Biochemist: The starting design is a nanobody against a hemerythrin-like domain-containing protein from Rhodocyclales.

The target sequence is: MQWQPSYALGIDEIDQQHQKLLTHAAEIIGAIQQEQSWSDIYYLIEALRKFASFHFQFEEALMRMFGYPEHDGHARSHESFFTRLAALDRQAIHKLEINVVQMLTDWVMNHILCSDRDYGEYLKRIPGISLRTGRA

The starting nanobody is: QVQLQESGGGLVQAGGSLRLSCAASGRTSGIFAMAWFRQTPGKEREFVAAILLDDGFALYADSVKGRLTISRGNAKNTVSLQMNVLKPDDTAVYYCAAKEEGRPGLYDYWGQGTQVTVSS

Co-folded model of the target and the binder:
């Protein structure tokens, strides 16, 4: 999984967080494919969980601050992620490695390409939320 | 109705600092977020910073991140904008805004604005 420019919503802070989300997912997938130890994979899963928690809090705060109409539905999608991630225990990863890799990939890509695109378009109509390229 | 009053604007040298304040009064029980926007002549009013009043979570436009800090004031429904390392590009009228629960879209209440001028 690699970041592509077409994934960008056009809001620099969100796009940077989405790039990090992709990186976390790719590290877990790589660790599974390299048959790394359960404790190594577990720490990577915990790192993803912590970053995703931060990322979703950021998105939900934006949605609240600017009155995104589908806020509650989006928040429930975020909670569903943690439910699925919690179901990835040692036995599930050990027995269903290919299915785990596919589920993680599909969820992250659906979040970036589908779920967040609608609210990204909503936010871009708000003056001052447009892309800011002079950050660095 | 909700009234917003900004204060603290003025003239400052480049590299200097200013602190803007905004107080909300009136029927404020539904206000959950406050924000700063700014506008230069001939341009659209643009987002600067916002804060959730219940937990203090803050968001910044990329152009001001690291230089400007929004915080809750000591009084209820009061916010401030600490502005450091000011640049001539920061010259604008700064508007306080407040968001009411249950209303979609943009910020619902706006102040009159306070002028910030940063000289070279």

How does it sit on the target?

Structural biologist: It has no reliably predicted placement. All the structures and binding outcomes here are computed, not measured. Numbering runs sequentially along each chain, without an antibody scheme. Every edit is to the binder, and each mutant is compared with the parent sequence, the best design up to that point.

Biochemist: What does F57->K + G105->Q do?

Structural biologist: These positions lie in CDR2 and CDR3, with no contacts to assign yet. The mutant is a poorer predicted binder. It also lacks a dependable pose, so the structure offers no explanation.

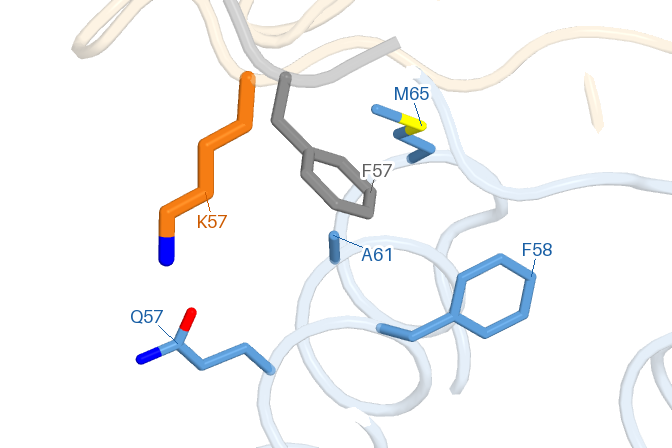
F57->K, with the old side chain gray, the new one orange, and target Q57, F58, A61 and M65 blue. Here and below, any dashes link polar atoms that lie close in one sampled model; the text goes by what most predictions agree on, which may be fewer bonds.

Biochemist: And A50->T + G105->Q?

Structural biologist: A50 is in CDR2, likewise without known partners. The pair is predicted to weaken binding, and the placement stays uncertain. Both mutants so far replace G105, but neither isolates its effect.

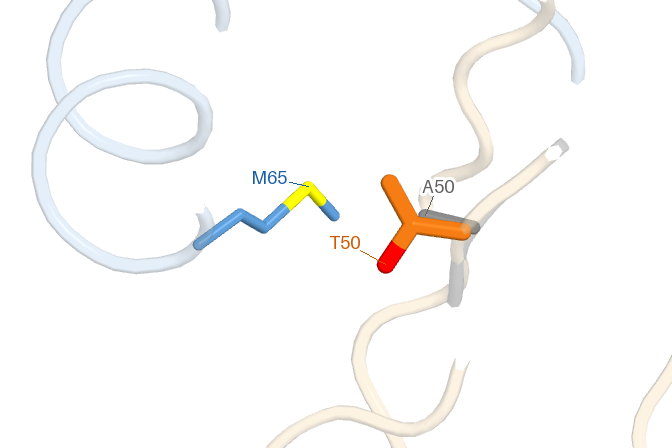
A50->T beside target M65.

Biochemist: What about P104->R + L106->Q?

Structural biologist: Two nonpolar CDR3 residues, neither yet placed against the target, become polar. Predicted binding is essentially unchanged, and no clear pose emerges. The starting design remains the parent sequence.

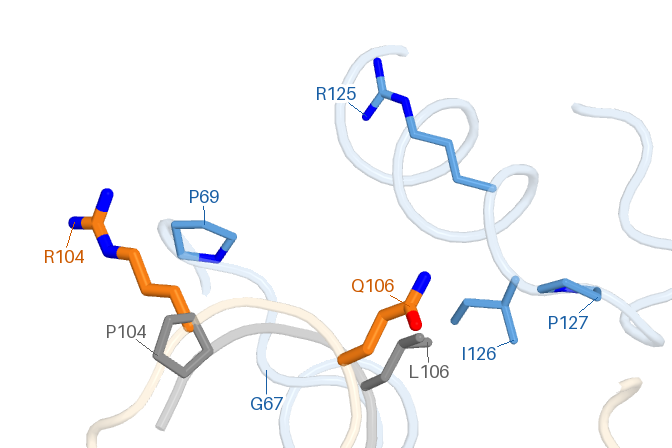
P104->R + L106->Q with target G67, P69, R125, I126 and P127.

Biochemist: What happens with L52->D?

Structural biologist: L52, in CDR2, has no assignable contacts. This mutant is a better predicted binder and becomes the parent sequence. It takes a defined pose in which D52 forms a salt bridge with target R64, a charge pairing that plausibly helps locate the loop on that helix.

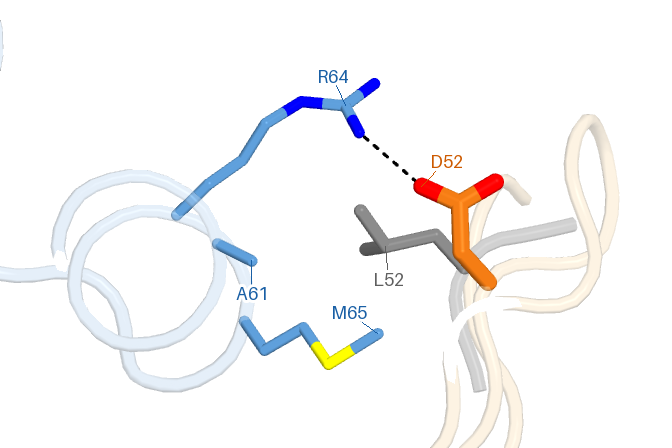
L52->D with target A61, R64 and M65.

Biochemist: How does K99->Y + G105->F + L106->W fare?

Structural biologist: All three are in CDR3. K99 grazes target R64, M65 and G67, G105 makes a backbone-to-backbone hydrogen bond with target G67, and L106 rests on target I126. The edits are predicted to weaken binding greatly. The pose becomes uncertain, perhaps because three aromatic rings crowd a loop that runs close to the target.

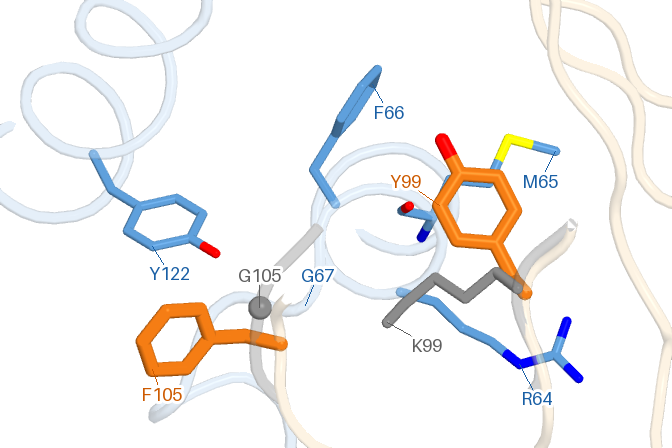
K99->Y + G105->F laid onto the parent's pose, with target R64, M65, F66, G67 and Y122.

Biochemist: And E101->D?

Structural biologist: E101, in CDR3, forms a salt bridge with target R64. Predicted binding stays about level, and the edit is not kept. Aspartate preserves the bridge, so the shorter acid apparently reaches well enough.

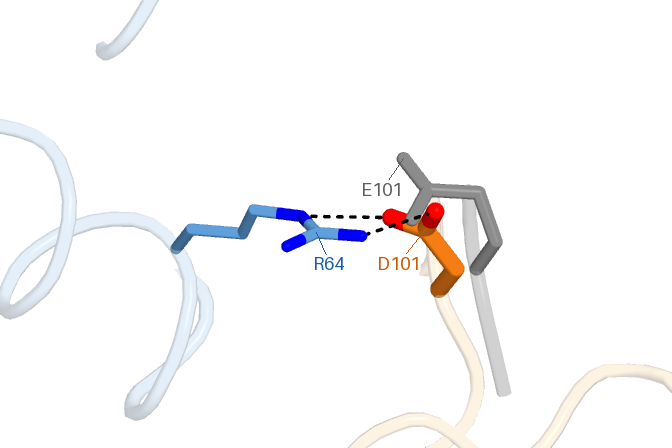
E101->D beside target R64.

Biochemist: What comes of F32->E + G105->F?

Structural biologist: F32, in CDR1, lies against target R64 and M65, while G105 has its backbone bond to target G67. This is a much poorer predicted binder, with no reliable placement. Every mutant replacing G105 has lost ground, suggesting that glycine's small size or flexibility matters, although other edits always accompany the change.

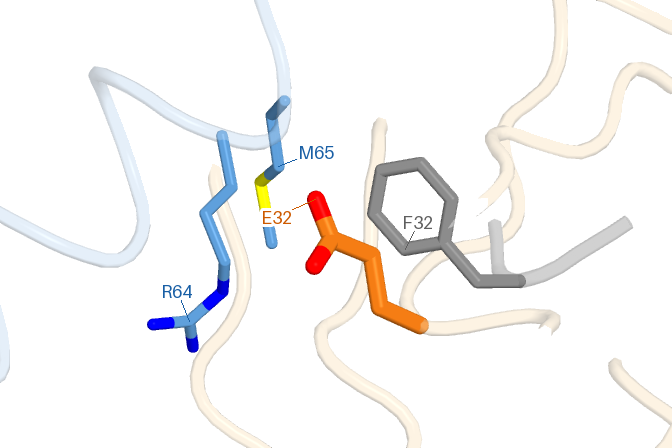
F32->E with target R64 and M65.

Biochemist: What about F32->N alone?

Structural biologist: It removes the same ring from target R64 and M65. The edit is predicted to strengthen binding and is carried forward. N32 only brushes those residues, and the pose shifts. Binder A33 now meets target M65, binder D55 pairs with target R64, and binder F57 meets target F54. Binder L59 leaves target M65, and binder E101 loses its salt bridge. The benefit may come from this resettling more than from asparagine's own contacts.

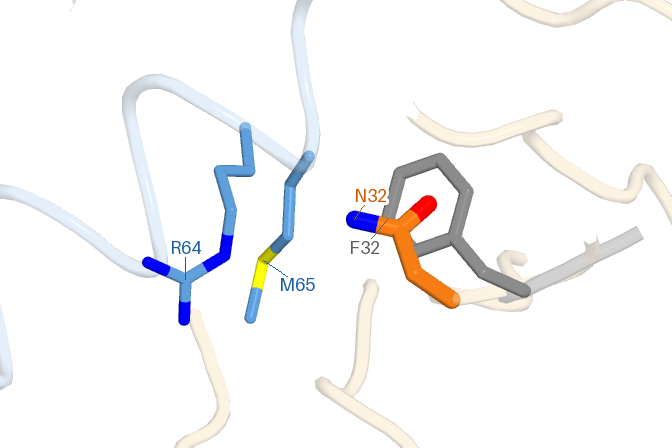
F32->N with target R64 and M65.

Biochemist: And L59->V + Y107->W?

Structural biologist: L59, in CDR2, sits against target L62, F66 and I129. Y107, in CDR3, contacts target M65 and F66 and hydrogen-bonds to the M65 backbone. The mutant is a poorer predicted binder and loses its defined pose. Valine may be too short for this hydrophobic patch, or tryptophan too bulky.

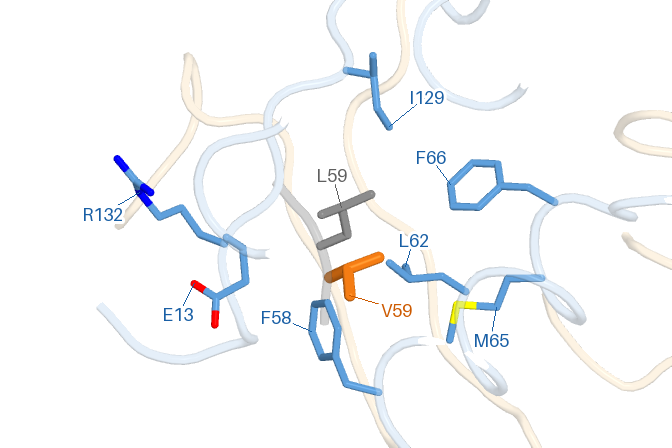
L59->V with target F58, L62, M65, F66 and I129.

Biochemist: What does L59->F do?

Structural biologist: It replaces that leucine on target L62, F66 and I129. Predicted binding is about the same, so the parent sequence stands. The ring keeps those contacts and adds target I11 and F58, but binder K65 loses a salt bridge with target D12. Gain and loss may cancel.

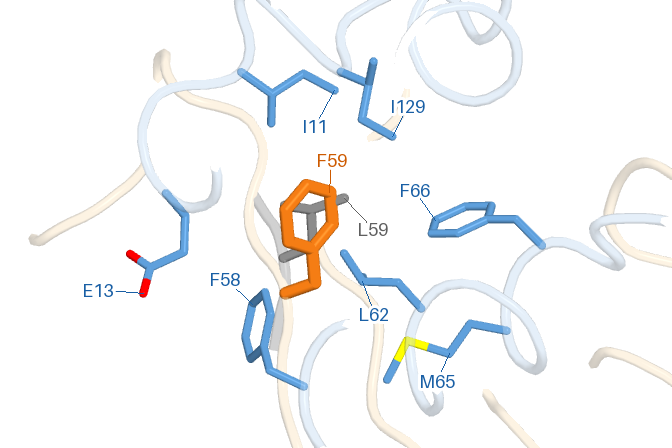
L59->F with target I11, F58, L62, F66 and I129.

Biochemist: How about D52->L + K99->R + L106->I?

Structural biologist: D52 bridges to target R64 and contacts target A61 and M65. K99 lies on target M65, and L106 on target I126. Together the edits are predicted to strengthen binding, and all three enter the parent sequence.

The restored L52 covers target A61, R64 and M65. R99 hydrogen-bonds to the backbone of target R64 and leans on target F66, while I106 skims target Y122 and I126. Binder F37 gains target I126, and binder F57 leaves target F54. Binder A50 replaces A33 on target M65, and binder D54 replaces D55 opposite target R64. With a nearby acid serving that arginine, position 52 may be free to be hydrophobic, but no single edit can take the credit.

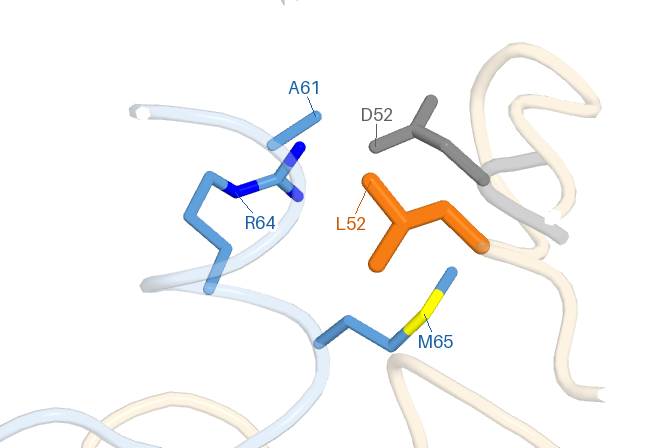
D52->L with target A61, R64 and M65.

Biochemist: What happens with A33->P + D54->T + E101->D?

Structural biologist: A33, in CDR1, lightly touches target M65. D54, in CDR2, holds the salt bridge to target R64, which E101 only grazes. The combination is predicted to weaken binding. P33 settles on target M65 and binder L59 gains target F58, but T54 and D101 have no steady partners. Binder F37 and R99 also lose their packing on target I126 and F66, respectively. The missing salt bridge is a plausible cause, though it is not isolated.

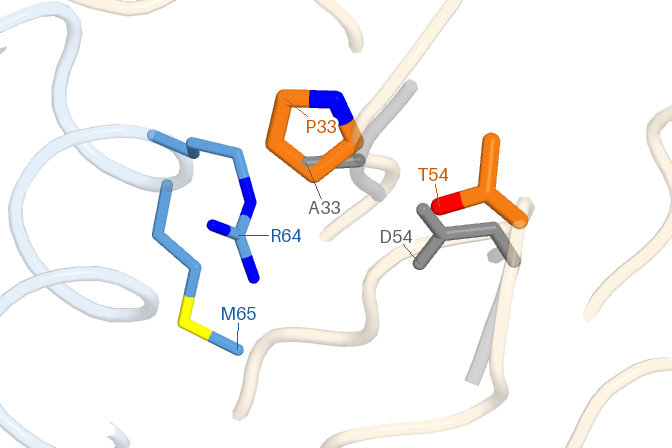
A33->P + D54->T with target R64 and M65.

Biochemist: And I51->M?

Structural biologist: I51, in CDR2, makes only glancing contact with target M65. The mutant is a comparable predicted binder and is not adopted. Methionine merely brushes target M65 and A136, apparently adding little.

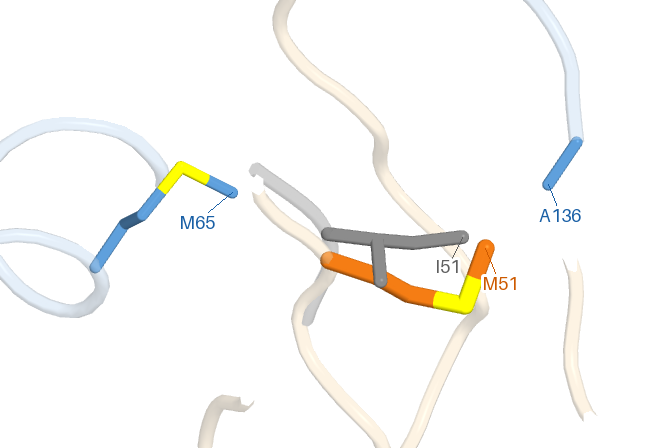
I51->M with target M65 and A136.

Biochemist: What about L59->F + Y107->F?

Structural biologist: L59 now contacts target L62, M65 and F66. Y107 lies on target F66 and hydrogen-bonds to the backbone of target M65. This is a better predicted binder, and both edits are kept. F59 extends to target F58 and I129, F107 keeps its packing without the hydrogen bond, and binder D55 regains its bridge to target R64. Fuller coverage of the hydrophobic patch may help. However, L59->F alone makes no difference in an earlier parent, so the gain could depend on F107 or the changed background.

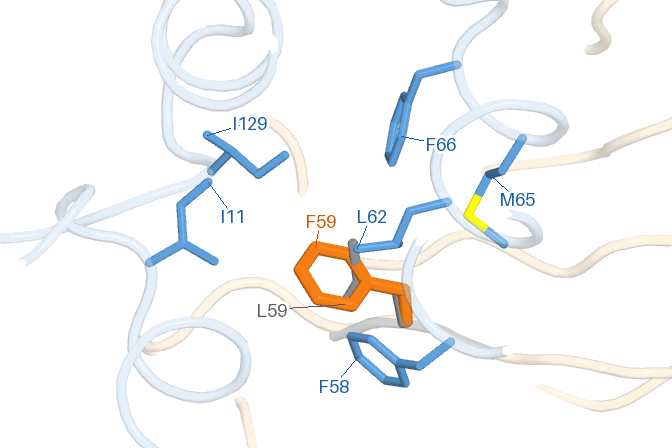
L59->F with target I11, F58, L62, M65, F66 and I129.

Biochemist: How does A50->W + R103->T fare?

Structural biologist: A50 sits against target M65, and R103, in CDR3, just reaches target G67. The mutant is a poorer predicted binder. W50 spreads across target F58, A61, L62 and M65 in a different pose, while T103 makes no lasting contact. The large ring may force a less favorable arrangement despite touching more of the target.

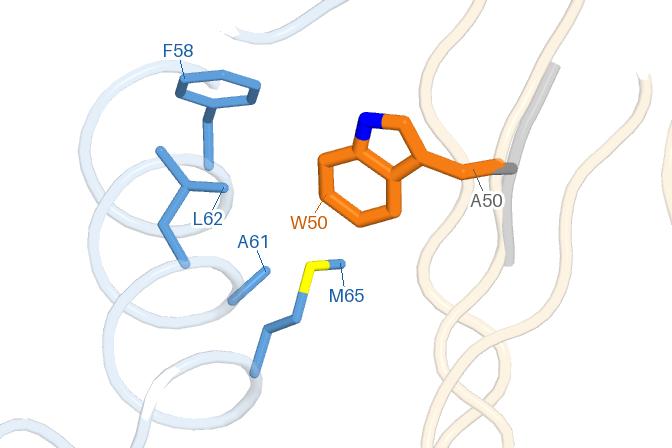
A50->W with the parent laid onto the new pose, beside target F58, A61, L62 and M65.

Biochemist: And L52->I + F57->S?

Structural biologist: L52 covers target A61, R64 and M65, and F57 covers target F58, A61, L62 and M65. The pair is predicted to weaken binding sharply, leaving no trustworthy pose. Serine probably cannot replace the ring's hydrophobic surface, though isoleucine's branching near the backbone could also fit badly.

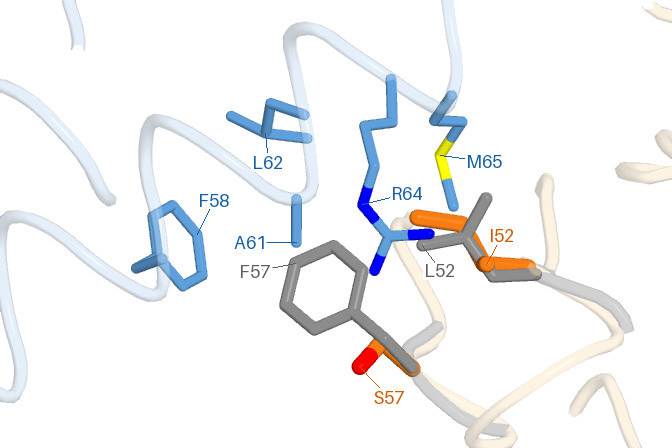
L52->I + F57->S laid onto the parent's pose, with target F58, A61, L62, R64 and M65.

Biochemist: What does A58->T + E100->D do?

Structural biologist: Binder A58, in CDR2, grazes target M65, and E100, in CDR3, has no consistent partner. The mutant is a better predicted binder and becomes the parent sequence. T58 and D100 touch the target no more than their predecessors, so the contacts do not explain the gain.

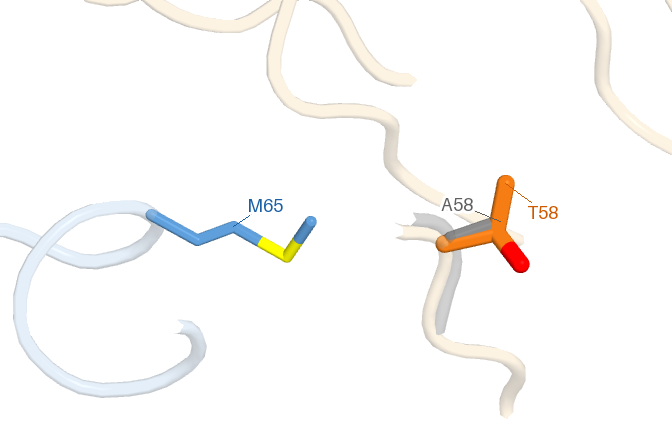
A58->T beside target M65.

Biochemist: And I51->L?

Structural biologist: I51 still only skims target M65. This mutant is a far poorer predicted binder. Leucine makes the same faint contact, while binder D62 loses its packing on target L131. An indirect effect on CDR2's shape is possible, but the contacts hardly account for so large a drop.

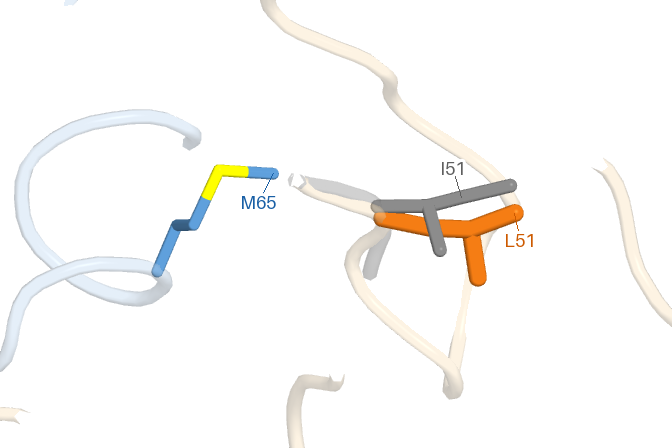
I51->L beside target M65.

Biochemist: Which design comes out best overall?

Structural biologist: The one carrying F32->N + A58->T + L59->F + K99->R + E100->D + L106->I + Y107->F, with position 52 back at leucine. It is a far better predicted binder than the start, with a confidently modelled interface.

Its sequence is: QVQLQESGGGLVQAGGSLRLSCAASGRTSGINAMAWFRQTPGKEREFVAAILLDDGFTFYADSVKGRLTISRGNAKNTVSLQMNVLKPDDTAVYYCAARDEGRPGIFDYWGQGTQVTVSS

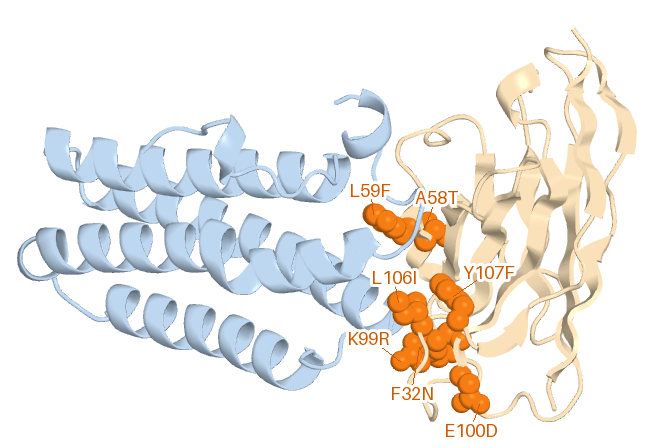
The whole final complex, with the target pale blue, the binder pale orange, and side chains that differ from the start as orange spheres.

Biochemist: So what does this target want from a binder?

Structural biologist: The predictions favor hydrophobic coverage of the helical surface around target F58, A61, L62, M65 and F66. CDR2 supplies it through L52, aromatic F57 and F59, and a small A50. CDR3 gathers R99, I106 and F107 on target F66, while framework F37 and F47 meet the target loop around I126.

Polar contacts complete the interface. The models favor a CDR2 acid, here D55, opposite target R64, and asparagine over phenylalanine at binder position 32, where it ends up hydrogen-bonding to that arginine's backbone. Binder K65 pairs with target E13, and binder D62 bonds to the backbones of target D12 and L131, despite D12's like charge.

On the binder, the predictions clearly disfavor leucine at 51. More tentatively, since these edits come in combinations, they argue against replacing G105, enlarging A50, removing the ring at 57 or the acid at 54, shortening residue 59, and crowding CDR3 with larger aromatics.